A minibinder against a RelE family toxin, swap by swap

The starting design was an 87-residue minibinder that laid two helices against its target, a type II toxin-antitoxin system RelE family toxin from Dolichospermum. Every structure and effect described here was predicted, and none rests on a binding measurement.

Target sequence: MNEGKQYKLKIKKSARKELLKLQPKFFKQVMSKIITLLDNPQPQDYKSLKGCPDLYRVDQGEFRIIYTIQEEEIEIFRVGKRNDDEVYENL

Starting binder sequence: DDDDDDDDDEEEEEILAALAAVLQSLFKKAAKKVLKKMGKKKASEKAFKLLQKLLVAYTEFQENPSPETAEKVVEIFAEILKEAKKQ

Predicted complex (target, then binder):
């Protein structure tokens, strides 16, 4: 019951596309955040998305990572700038 | 003449599950190594490209699990280790 969990990482193709567009500095920062989610899927700065009960978000600098948490799996849904995102408001 | 089906299915599922577990561990270790190197200016561009290649290969294995896609992940991991030994 209390052994460490290893979450499987899945990345949607759209999120992969966004990651591959990032300049090296931002790619490093965002990938580092994603890797830490595998060890701790609910860091202290995570938040649920309003109106979307299974979607969560964390921020890394200017970027927002939207993801799901399942029993043994984290799936990265979106990576984008954390400004007011019309997609984010209309979820 | 029917004995082949059970052995093949169980063995393949076990192999793919073991591969997935191994590749998840390799991805995490390799990504951490490359991310550490990306903090160094001289190595940043090569490390960046290697991590991009790793990301693509790993997600392709997840979409189409096979010895071929798994081998690609291992290949990139080996390249990461080789580059980590260089300065």
């Amino acid at each position: 019951m209390n052994e460490g969990k290893q979450y499987k990482l899945k990345i949607k193709k759209s999120a992969r596309k966004e990651l591959l567009k990032l300049q090296p500095k931002f790619f490093k920062q965002v990938m580092s955040k994603i890797i830490t989610l595998l060890d701790n899927p609910q860091p202290q700065d995570y938040k649920s998305l309003k109106g979307c009960p299974d979607l969560y978000r964390v921020d890394q600098g200017e970027f927002r990572i939207i993801y799901t948490i399942q029993e043994e799996e984290i799936e990265i849904f979106r990576v984008g700038k954390r400004n007011d995102d019309e997609v984010y408001e209309n979820l | 003449d029917d004995d082949d089906d059970d052995d093949d299915d169980e063995e393949e599922e076990e192999i793919l599950a073991a591969l997935a577990a191994v590749l998840q561990s390799l991805f995490k270790k390799a990504a951490k190594k490359v991310l550490k190197k990306m903090g160094k200016k001289k190595a940043s561009e090569k490390a960046f490209k290697l991590l991009q290649k790793l990301l693509v290969a790993y997600t392709e294995f997840q979409e189409n699990p096979s010895p071929e896609t798994a081998e690609k992940v291992v290949e990139i991991f080996a390249e990461i280790l080789k580059e980590a030994k260089k300065q």

On the binder's first helix, Q24 hydrogen-bonded to the backbone of target Y7 and L9. Binder F27, A31, L35 and M38 lay along a surface running from target L9 and I35 to P24, while binder K28 and K32 formed salt bridges with target D39. On the second helix, F48, L51, Q52 and L55 gathered around target F27, and T59 and Q62 hydrogen-bonded to target R16 and the L9 backbone, respectively.

Each candidate was built from the best design so far, the reference, and compared with it. Swaps always name binder residues.

With A31->S, L51->I and Q62->L, the first candidate likely ranked alongside the reference as a binder. Binder S31 only grazed target I35, and I51 kept target F27 but lost M31. Leucine at 62 had no side-chain group to maintain the hydrogen bond to the target L9 backbone. These contacts were apparently dispensable, though shedding them earned nothing.

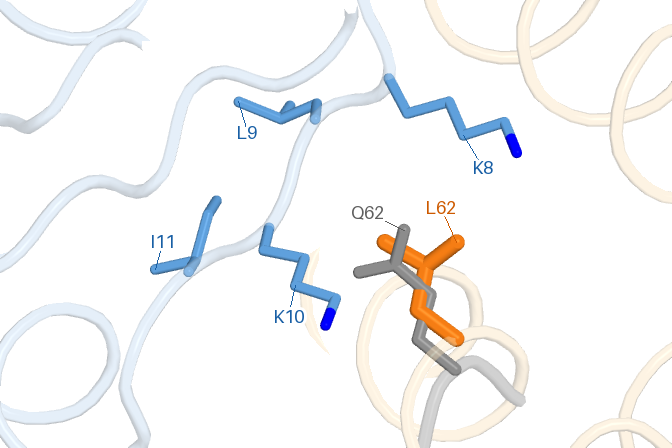
Q62->L beside target K8, L9, K10 and I11, with the old side chain gray, the new one orange and target residues blue. In every panel, a dashed line is a polar contact in that particular model; the description keeps to bonds found in a majority of the models.

For K28->E, F48->M and L55->Q, the predicted binding verdict was much worse. The candidate could not be placed reliably on the target, so only the old contacts offer clues. Binder K28 had paired with target D39, which glutamate would tend to repel, and L55 had nestled against target R16, L19 and F27, a largely greasy spot for a polar amide. Methionine also removed the ring at 48.

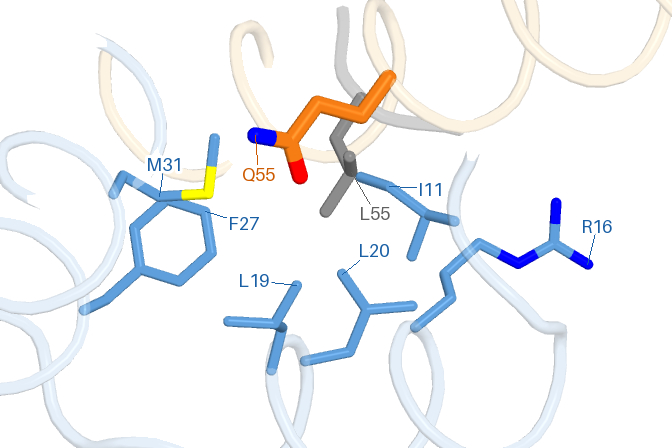
L55->Q, overlaid on the earlier design's pose, with target R16, L19, L20, F27 and M31.

When K32->V, F48->G and V56->T were modeled, the complex was strongly destabilized, and no trustworthy arrangement emerged. Valine could not keep the salt bridge to target D39, and threonine put a hydroxyl where binder V56 had met target L20. Glycine removed the side chain covering target P24 and F27 and may also have loosened the helix.

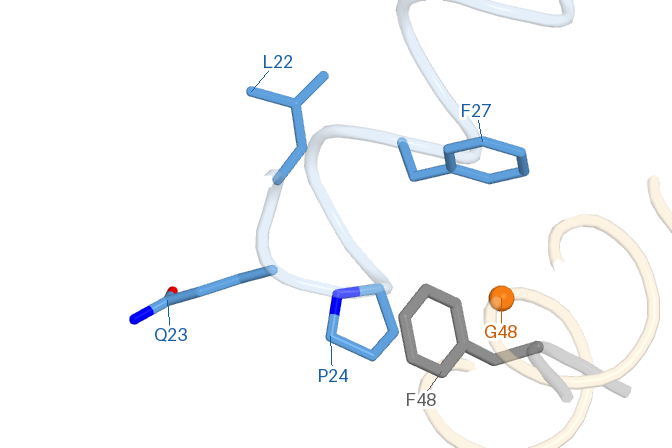
F48->G near target L22, Q23, P24 and F27.

With L55->H and V56->A, binding was likely to be far poorer, and the binder's position was again uncertain. The old side chains had together covered target L19, L20 and F27. A polar ring beside a shortened neighbor plausibly made an inadequate cover for that hydrophobic patch.

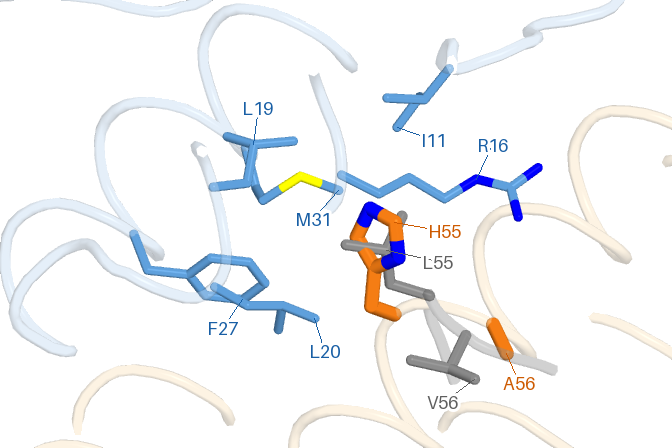
L55->H and V56->A facing target R16, L19, L20, F27 and M31.

Versus the reference, F48->Q, L51->F and V56->I were predicted to bind much worse. Yet each kept its target partners: P24 and F27 for position 48, F27 and M31 for 51, and L20 for 56. Binder Y58 even gained a hydrogen bond to the target L9 backbone. The contacts do not explain this loss.

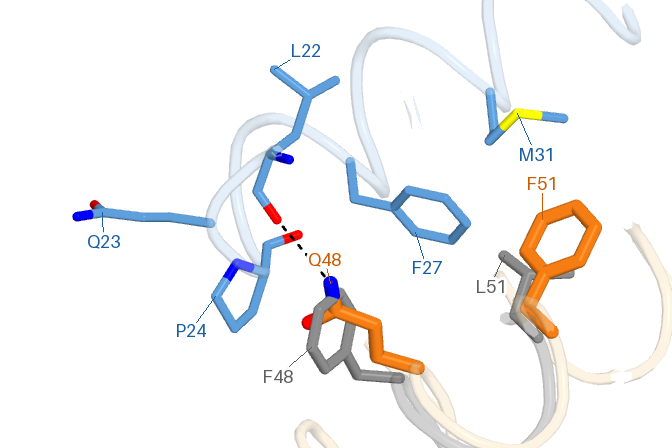
F48->Q and L51->F around target P24, F27 and M31.

Carrying T59->Y and Q62->Y, the binder likely ranked far below the reference, with no dependable placement. Binder T59 had fitted against target I11 and R16, hydrogen-bonding to the arginine, while Q62 had reached the L9 backbone. Two large rings a helical turn apart may have crowded the target's strand.

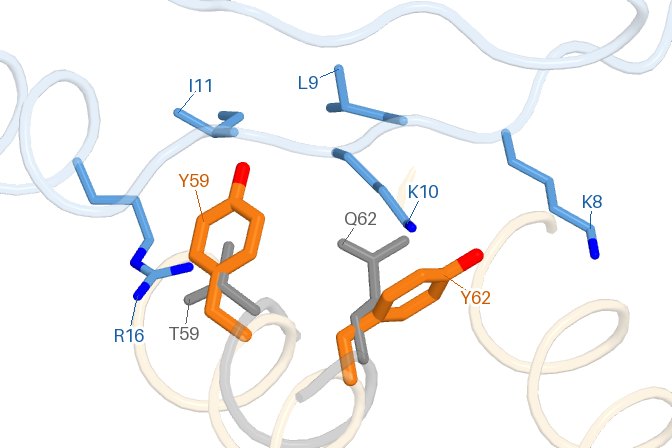
T59->Y and Q62->Y alongside target L9, K10, I11 and R16.

The computed verdict on D7->N, E10->P and F48->Y was steady binding. Binder positions 7 and 10 had no lasting contact with the target before or after. Tyrosine rested on target P24 and F27 just as phenylalanine had, suggesting that this site could accept a hydroxyl when the aromatic ring remained.

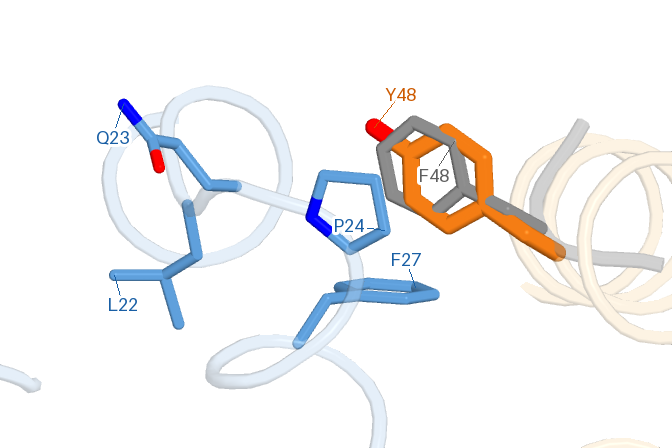
F48->Y next to target L22, Q23, P24 and F27.

Modeling L35->I, G39->N and F48->R destabilized the complex. Binder I35 held target M31 and S32 but lost target K28, to which the new N39 made a hydrogen bond. Arginine at 48 still lay on target P24 and F27. Its positive charge, on a hydrophobic patch flanked by target lysines, may have outweighed the added bond, although the swaps were not tested separately.

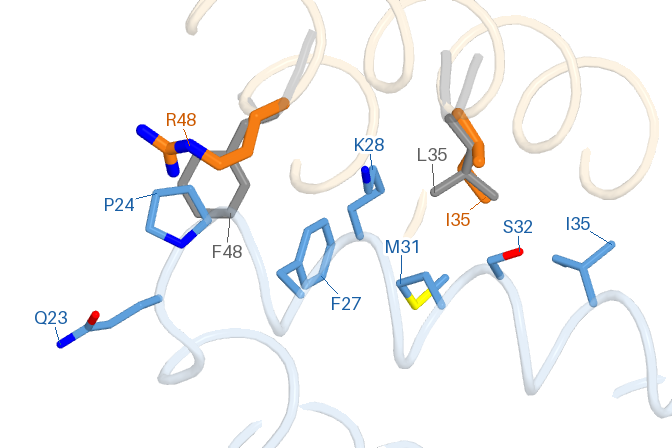
L35->I and F48->R with target P24, F27, K28, M31, S32 and I35.

Given F48->M, L55->F and E60->D, binding was expected to be far poorer. Locally, contacts grew: binder M48 added target K28, F55 spread onto target I11, L20 and M31, and D60 formed a salt bridge with target R16. But binder F27, L51 and Q52 lost their hold on target L9, M31 and L20, respectively. The larger ring at 55 may have gained its contacts by wedging its neighbors away.

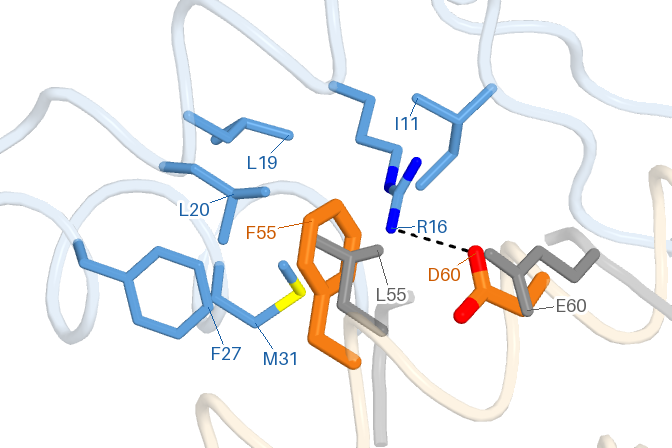
L55->F and E60->D among target I11, R16, L19, L20, F27 and M31.

Against the reference, K28->I and L35->I were predicted to bind better. Binder position 28 traded its salt bridge with target D39 for hydrophobic contact with target I35 and L38, while binder I35 lay against target K28 and M31. Binder K32 also lost its bridge to target D39, but binder Y58 and Q62 gained hydrogen bonds to the target's strand.

Exposed salt bridges compete with water and often contribute little, so covering nonpolar surface may have been the better bargain. Both swaps were carried forward into the new reference.

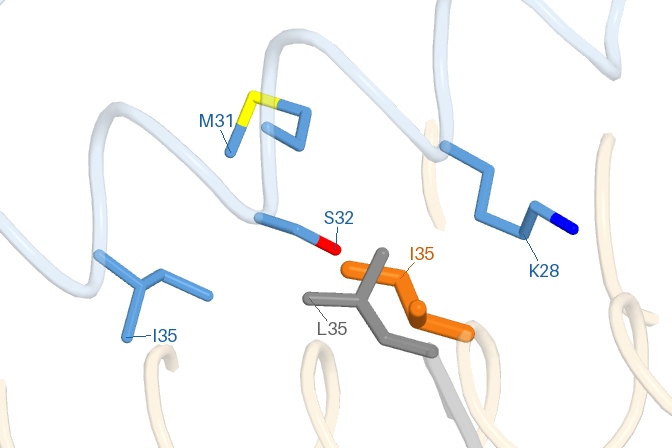
L35->I against target K28, M31, S32 and I35.

With G39->N, A43->D and E60->T, the binder likely ranked above that reference. Glycine had only brushed target K28, whereas N39 leaned on it and hydrogen-bonded to it. In the binder's loop, position 43 went from no consistent contact to touching target P24, K25 and K28, with a salt bridge to K28. Binder T60, like the glutamate before it, hardly reached target R16, but binder E63 now paired with that arginine.

An amide and a carboxylate converging on one lysine offer a plausible explanation, though no single swap can claim the gain. All three were kept, and this candidate became the reference.

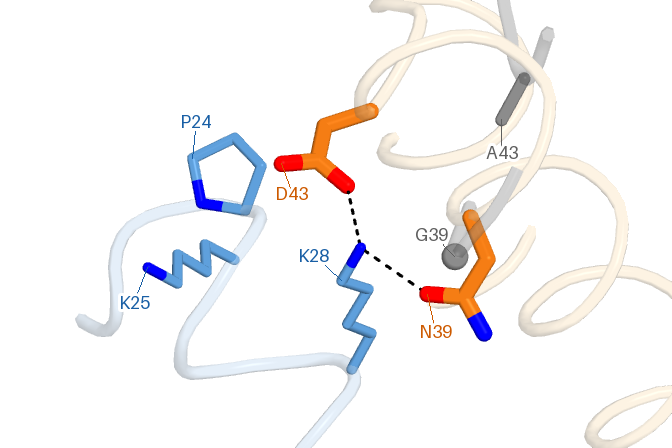
A43->D and G39->N near target P24, K25 and K28, with the old binder overlaid on the new pose.

For F27->L, N39->L and L55->Y, the predicted verdict was sharply worsened binding, without a credible bound structure. Binder F27 had spanned target L9 and M31, and leucine offered less reach. Leucine at 39 could not keep the side-chain hydrogen bond to target K28. Tyrosine may have been too large for the place binder L55 had filled among target R16, L19, L20, F27 and M31.

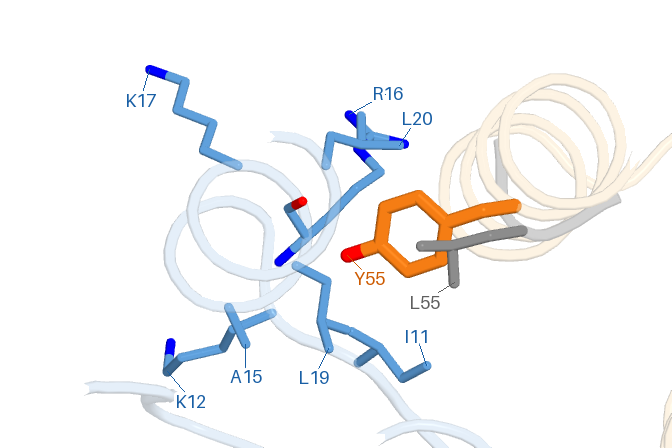
L55->Y, overlaid on the earlier design's pose, near target I11, R16, L19 and L20.

When L16->V and K53->Q were modeled, the complex was essentially unaffected. Neither binder position engaged the target consistently in either form, which probably explains the indifference. Binder L51 slipped off target M31 at no evident cost.

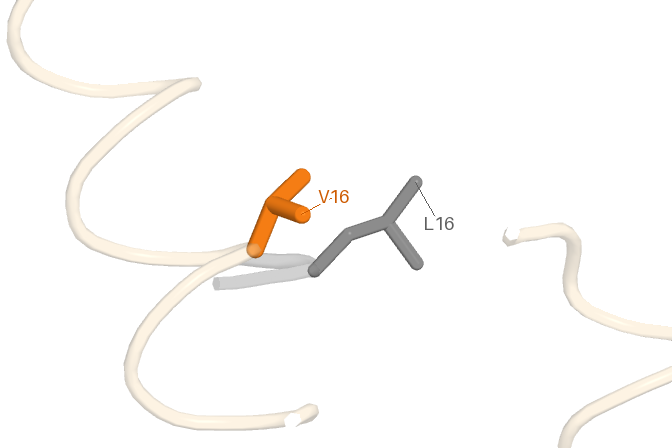
L16->V, with no target residue near enough to be drawn.

With K32->Q, L51->T and L55->Y in place, binding was likely to be much poorer, and the docking was unresolved. Binder K32 had only skimmed target I35, but L51 and L55 had both covered target F27 and M31. A small polar residue beside a bulky ring probably spoiled that shared fit.

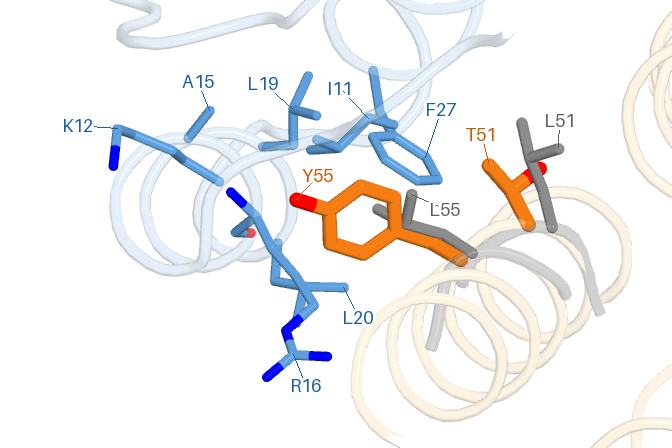
L55->Y and L51->T, overlaid on the earlier design's pose, with target R16, L19, L20 and F27.

Compared with the reference, S25->K and Q62->K were predicted to bind about equally well. Binder position 25 stayed out of the interface. K62 gave up the hydrogen bond to the target L9 backbone and the contact with K10, and binder I28 lost target I35. As with leucine earlier, the bond from 62 seemed expendable.

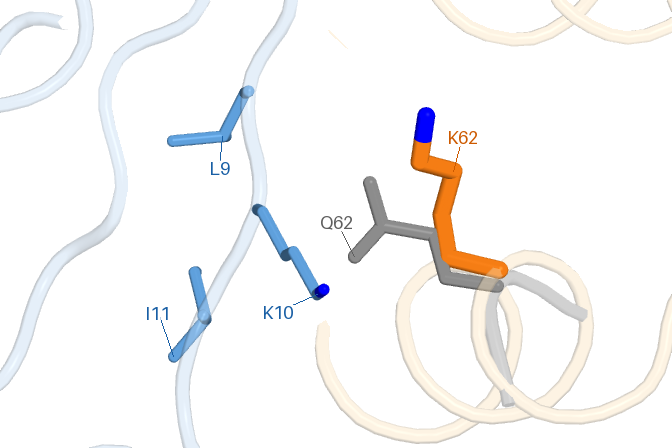
Q62->K beside target L9, K10 and I11.

Bearing E13->K and Q62->K, the binder likely ranked level with the reference. The charge reversal at binder position 13 came where neither side chain had a regular target partner. K62 again lost its predecessor's hydrogen bond, and came only faintly into contact with target L9 and E73, forming no salt bridge.

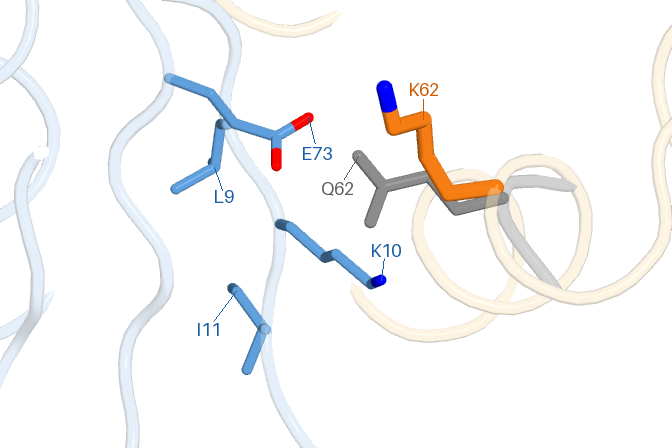
Q62->K with target L9, K10, I11 and E73.

The computed verdict on T60->S and Q62->N was no real change in binding. Binder S60 remained at the fringe of target R16. N62 still touched target K10 but, one carbon shorter than glutamine, no longer bonded to the L9 backbone. The reference stayed as it was.

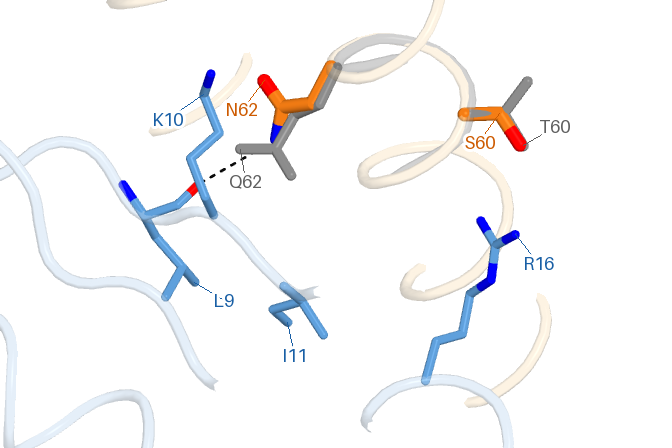
Q62->N and T60->S near target L9, K10, I11 and R16.

The best design overall therefore carried K28->I, L35->I, G39->N, A43->D and E60->T. It was predicted to bind far better than the start, and its interface was modeled with confidence.

Final binder sequence: DDDDDDDDDEEEEEILAALAAVLQSLFIKAAKKVIKKMNKKKDSEKAFKLLQKLLVAYTTFQENPSPETAEKVVEIFAEILKEAKKQ

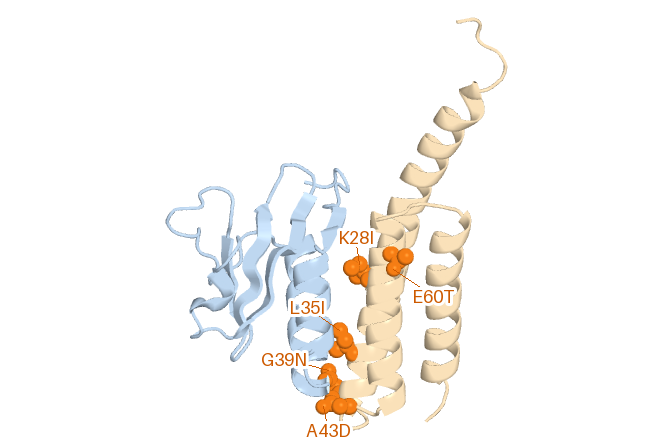
The whole final complex, with the target pale blue, the binder pale orange and side chains that differ from the start as orange spheres.

What the predictions favored on this target was a closely fitted hydrophobic center. Binder L51, L55 and V56 covered the patch formed by target L19, L20, F27 and M31. Leucine looked safest at 55, since every candidate with a polar or aromatic replacement fared far worse, although each carried other swaps too. Position 51 tolerated isoleucine, and 48 did best with phenylalanine or tyrosine over target P24 and F27.

Around that center, the predictions favored isoleucines at binder 28 and 35 along the target helix, and N39 with an acidic D43 toward target K28. Binder Q24, F27 and T59 held the target's strand and R16, though Q24 was never varied and the others never alone. Position 62 accepted leucine, lysine or asparagine. The changes to avoid were those that accompanied predicted losses: paired bulky rings at 59 and 62, a nonaromatic residue at 48, and polarity or extra bulk in the hydrophobic center, even when it added contacts.